# Design review: an antibody Fv against a DUF6894 protein

The target is a DUF6894 domain-containing protein from Methylobacterium, possibly one domain of a longer chain.

Target sequence: MARYRFHCTNGLECVFDARGADIRAAGRLPLRARRVAVDVMRALSDRTDWSEWQVSVHDLTGRRVMVQPFRQLVGDRPLAA

Its site is a set of strands and adjoining loops, met mainly by the Fv's CDR-L1, CDR-L2 and CDR-H3.

Starting Fv: VH: QVQLQESGPGLVKPSETLSLTCSVSGGEFSGYLWTWIRQPPGKGLEWVGYIRDDGSANYNPSLKSRITISVAPSKNHFSLELTSMTAADTAVYYCARSEGENNREIAYWGQGTLVTVSS VL: DIVMTQSPVSLPVTPGEPASISCNSSQSSQQAGIHRVVDWYLQKPGQSPKLMIYLNILRDFGVPDRFSGSGSGTDFTLKISRVEAEDVGVYYCMQSTPTSTTFGPGTRVDIK

All structures and outcomes here are computed, with no laboratory measurement behind them. Numbering is sequential along each chain; binder residues are marked VH or VL, and unmarked residues belong to the target. Each candidate is compared with the parent sequence, the best design up to that point.

## 1. VL L58→F

The VL L58→F substitution increases the binder's predicted affinity. In CDR-L2, leucine rests against target H7 and H58; phenylalanine keeps both and also reaches F16 and G62. The broader ring probably covers this aromatic patch more fully. The candidate becomes the parent sequence.

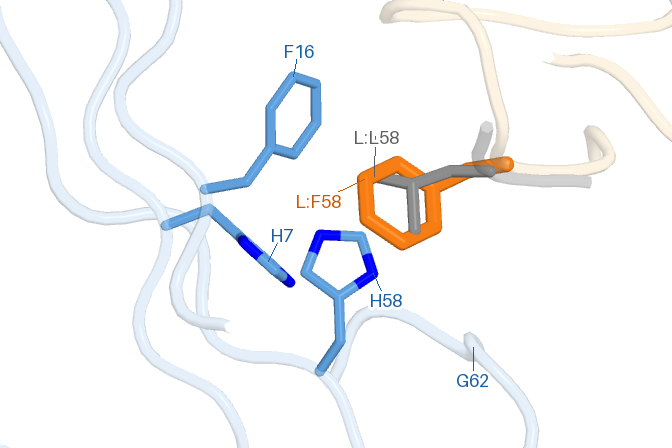
VL L58→F beside target H7, F16, H58 and G62, with the old side chain gray, the new one orange and target residues blue. Only one of the repeated predictions is pictured each time, with dashes for its possible hydrogen bonds; the text follows the consensus of the predictions, so the two can differ.

## 2. VH E105→N and VL Q31→R

With VH E105→N and VL Q31→R, predicted binding strength is far lower than the parent's. In CDR-H3, the neutral asparagine gives up glutamate's salt bridge to target R64 and only grazes it. In CDR-L1, arginine trades a hydrogen bond to R47 for contact with L44 and a salt bridge to D46. The lost R64 pairing is a plausible cause, though this candidate cannot separate the two effects. Neither substitution is kept.

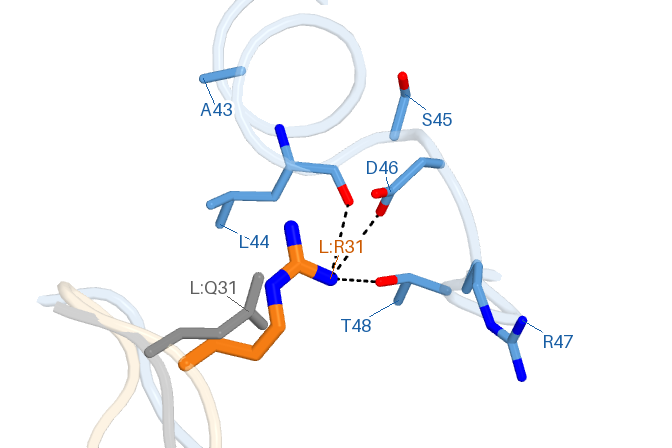
VL Q31→R near target L44, D46 and R47.

## 3. VL N56→D and VL F58→P

Swapping in VL N56→D and VL F58→P is expected to leave a much weaker binder. VL position 56 only brushes target F16 with either side chain. Proline at VL 58 retains H58 but loses H7, F16 and G62. Uncovering that patch may explain the drop, though proline's backbone constraint or the added charge could contribute. The parent stands.

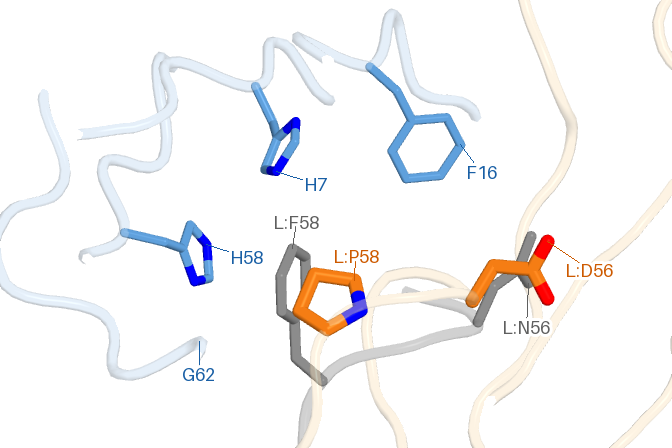
VL F58→P and VL N56→D with target H7, F16, H58 and G62.

## 4. VH N103→D

With VH N103→D, the binder is predicted to grip the target less well. The asparagine has no stable target contact, whereas aspartate forms a hydrogen bond to Q54 and a salt bridge to R64. The rest of CDR-H3 adjusts: VH R104 gains L12 and a salt bridge to E52, VH E101 leaves the like-charged E52, and VH N102 loses its hydrogen bond to the N10 backbone. These mostly attractive changes do not readily explain the decline. The substitution is set aside.

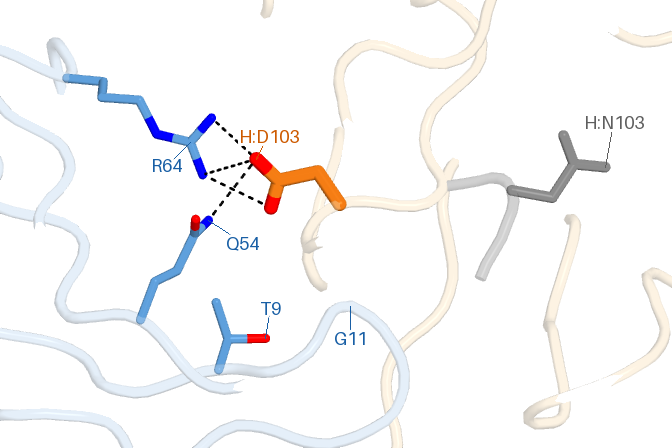
VH N103→D near target Q54 and R64, with the old binder laid onto the new pose.

## 5. VL V37→M

VL V37→M appears, in the model, to impair binding severely. This CDR-L1 valine lies against target L12 and F16, and its backbone hydrogen-bonds to that of L12. Methionine touches G11 through C14 but loses both F16 and the backbone bond. The longer side chain probably pushes the two backbones out of alignment. Valine stays.

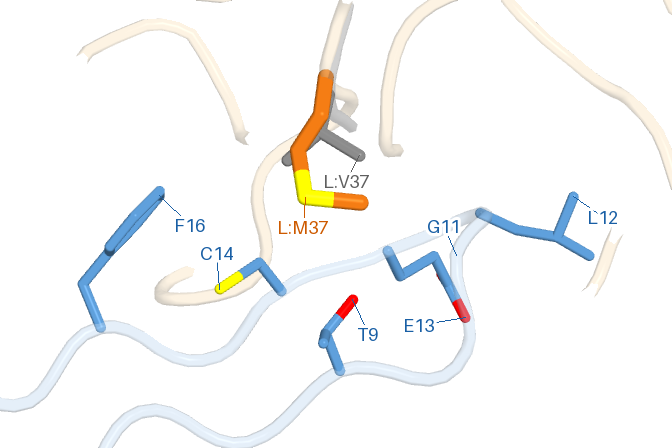
VL V37→M beside target G11, L12, E13, C14 and F16.

## 6. VH E105→D

The VH E105→D substitution sharply decreases predicted affinity. Both acids form a salt bridge with target R64, so the contacts do not explain the loss. Aspartate is one methylene shorter and may reach R64 only at some cost to the loop's geometry. Glutamate stays.

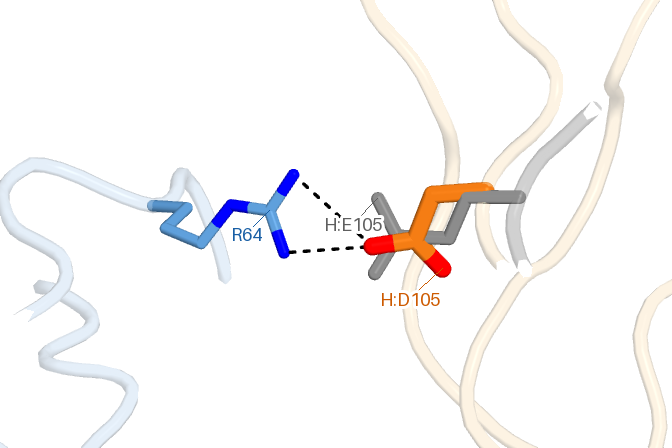
VH E105→D beside target R64.

## 7. VH N102→L and VL F58→T

For VH N102→L with VL F58→T, computed binding strength is lower than the parent's. Leucine contacts target N10, E52 and Q54, but gives up asparagine's L12 contact and its hydrogen bonds to E52 and the N10 backbone. Threonine keeps only H58 from the aromatic patch. New hydrogen bonds, from VH N103 to Q54 and VL S29 to E13, evidently do not compensate. Either substitution could be responsible, and neither is kept.

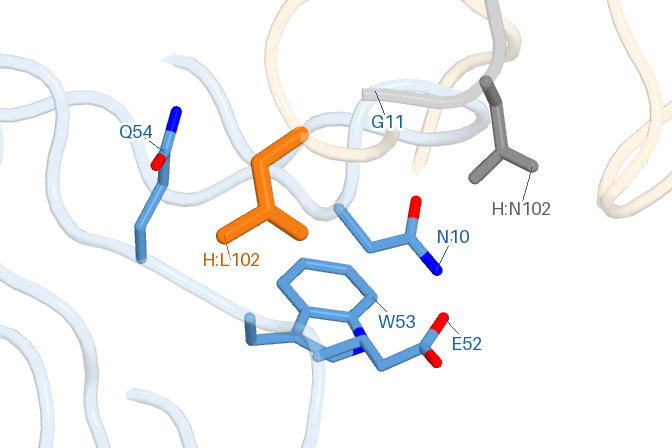
VH N102→L near target N10, E52 and Q54, with the old binder laid onto the new pose.

## 8. VH R104→I and VH E105→Y

Introducing VH R104→I and VH E105→Y is predicted to make a far weaker binder. In the parent, the arginine lies against target G11 and hydrogen-bonds to its backbone, while the glutamate pairs with R64. The replacements cannot reproduce those polar interactions, which may explain the drop, but the candidate's placement is too uncertain to assign contacts. The parent is unchanged.

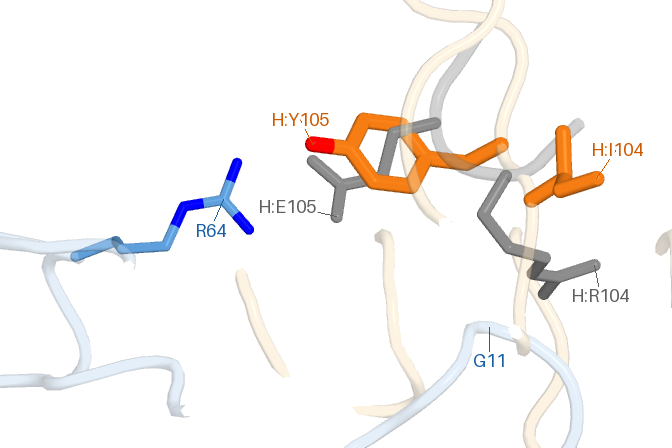
VH R104→I and VH E105→Y near target G11 and R64, with the variant laid onto the earlier design's pose.

## 9. VL F58→N

With VL F58→N, the modelled grip on the target is much worse. Asparagine touches and hydrogen-bonds to target H58 but abandons H7, F16 and G62. VL N56 settles against F16 and VL R59 bonds to the T61 backbone, apparently without making up the difference. This lone substitution suggests that broad coverage matters more here than a hydrogen bond. Phenylalanine stays.

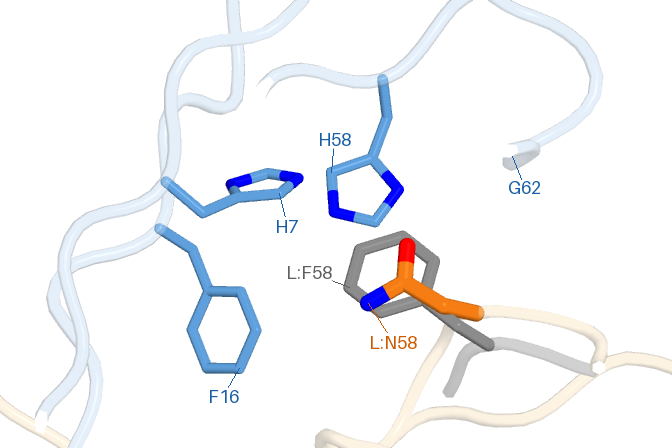
VL F58→N with target H7, F16, H58 and G62.

## 10. VL S29→R and VL P98→L

Together, VL S29→R and VL P98→L appear to have little effect on predicted binding. VL position 29 has no lasting target contact as either residue. In CDR-L3, leucine rests on target L12 as proline does, plausibly an even exchange of nonpolar surface. The parent is retained.

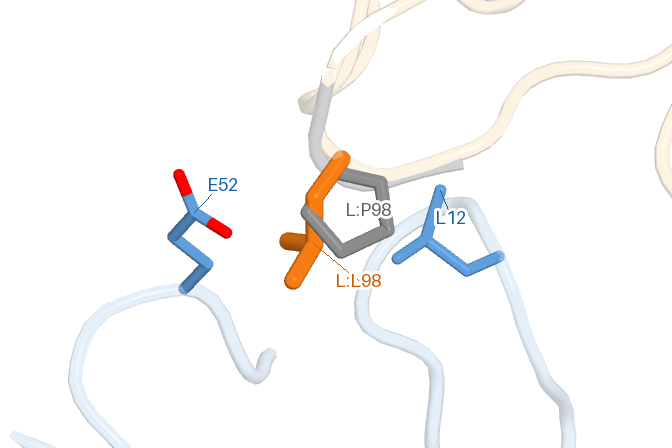
VL P98→L near target L12 and E52.

## 11. VH E105→N

On its own, VH E105→N greatly decreases predicted affinity. The salt bridge to target R64 again dwindles to a glancing contact, and a new one between VH R52 and target E52 does not offset it. This substitution could therefore account for the drop in candidate 2, leaving the effect of VL Q31→R unresolved. Since aspartate also fares poorly, this parent seems to need both glutamate's charge and its reach, and glutamate stays.

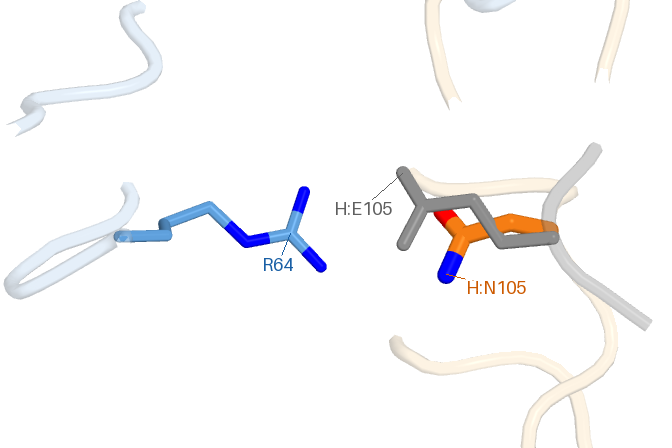
VH E105→N beside target R64.

## 12. VL N56→L and VL F58→G

With VL N56→L and VL F58→G, predicted binding strength falls far below the parent's. Leucine replaces a residue that only skims target F16, while glycine removes the ring covering H7, F16, H58 and G62. The model cannot place this candidate reliably, so its contacts are unknown, but the result fits the other losses of that ring. Both substitutions are dropped.

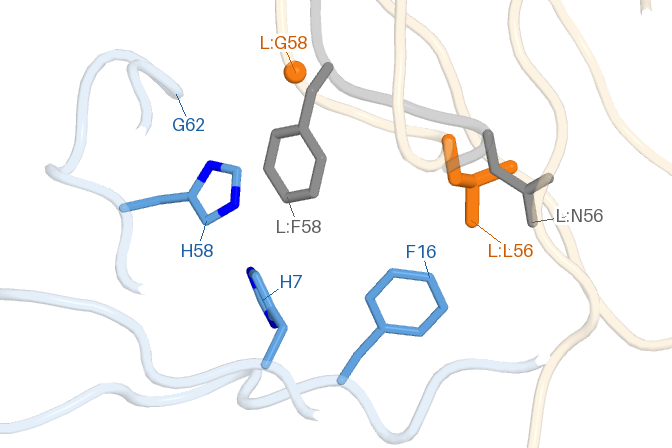
VL F58→G and VL N56→L with target H7, F16, H58 and G62.

## 13. VL Y54→H

Swapping in VL Y54→H is expected to leave a much weaker binder. This framework tyrosine lies against target H58 and R64, while histidine makes only marginal contact with either. The smaller ring probably falls short of the surface. Tyrosine stays.

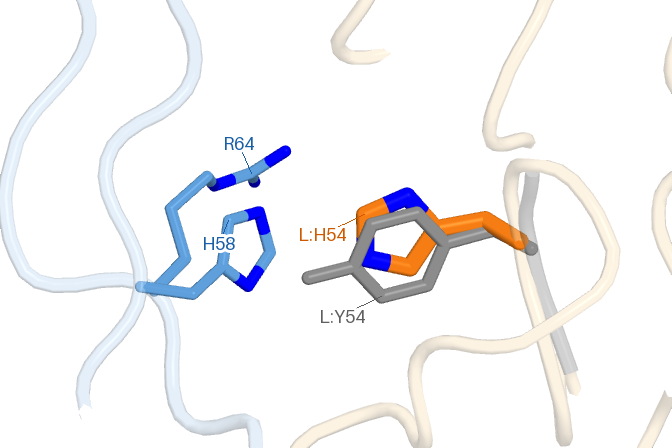
VL Y54→H beside target H58 and R64.

## 14. VH D53→Y and VH N102→F

With VH D53→Y and VH N102→F, the binder is predicted to grip the target better. VH position 53, in CDR-H2, makes no stable target contact before or after. Phenylalanine gives up asparagine's L12 contact and hydrogen bonds to N10 and E52, and instead lies against E52, P69 and the helical R71.

The charges also rearrange: VH E101 leaves the like-charged E52 for a salt bridge with R71, VH R52 pairs with E52, and VH E99 pairs with R64. The ring's reach and the better-matched charges may both help, though neither substitution can be credited alone. Both enter the parent sequence.

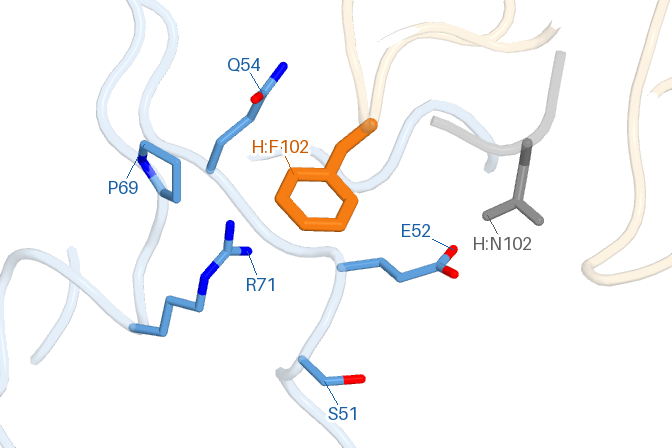
VH N102→F near target E52, P69 and R71, with the old binder laid onto the new pose.

## 15. VH E99→L and VH N103→D

VH E99→L with VH N103→D appears to improve predicted binding. Leucine surrenders the salt bridge to target R64 and scarcely contacts it. Aspartate keeps the Q54 hydrogen bond that asparagine makes in this parent and adds a salt bridge to R64. VH E105 loses its own R64 bridge, and VL F58 loses G62.

Because VH N103→D alone lowers predicted affinity in candidate 4, context seems to matter. Removing VH E99 may ease crowding of acids around R64, but the substitutions from candidate 14 could also contribute. Both new substitutions are kept.

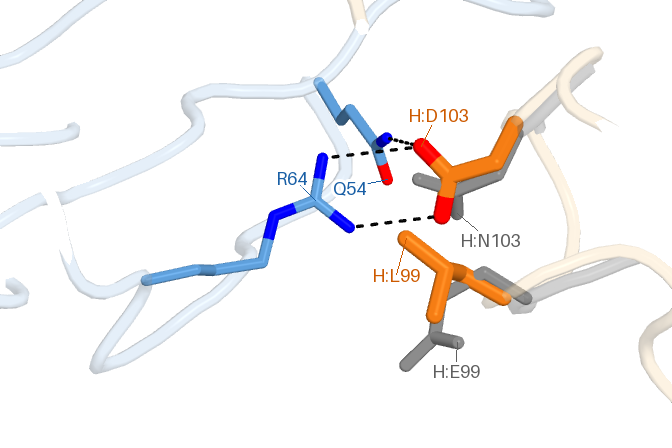
VH E99→L and VH N103→D near target Q54 and R64.

## What the target wants from a binder

The best design is candidate 15, carrying VL L58→F and VH D53→Y, E99→L, N102→F and N103→D. Its interface is confidently modelled, and its predicted binding is far better than that of the starting Fv.

Final Fv: VH: QVQLQESGPGLVKPSETLSLTCSVSGGEFSGYLWTWIRQPPGKGLEWVGYIRYDGSANYNPSLKSRITISVAPSKNHFSLELTSMTAADTAVYYCARSLGEFDREIAYWGQGTLVTVSS VL: DIVMTQSPVSLPVTPGEPASISCNSSQSSQQAGIHRVVDWYLQKPGQSPKLMIYLNIFRDFGVPDRFSGSGSGTDFTLKISRVEAEDVGVYYCMQSTPTSTTFGPGTRVDIK

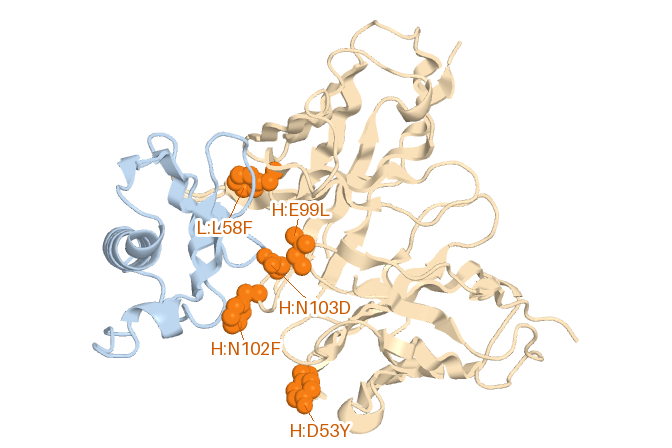
The final complex, with the target pale blue, the binder pale orange and side chains that differ from the start as orange spheres.

On the VL side, the predictions favor phenylalanine at VL 58 over target H7, F16 and H58, tyrosine at VL 54 against H58, and a compact valine at VL 37. That valine and VL H35 pair their backbones with target L12 and C14. VL 29 and VL 98 seem more tolerant, on the evidence of one joint change.

On the VH side, they favor a combination of phenylalanine at VH 102 against target E52, P69 and R71, arginines at VH 52 and VH 104 pairing with E52, and a well-placed acid for R64. That acid is VH E105 in the early parents and VH D103, accompanied by VH L99, in the final design.

The predictions argue against smaller side chains at VL 54 or VL 58, a longer one at VL 37, and shortening or neutralizing VH E105 while it is R64's only partner. They also caution against counting on an added salt bridge, whose value seems to depend on the surrounding loop.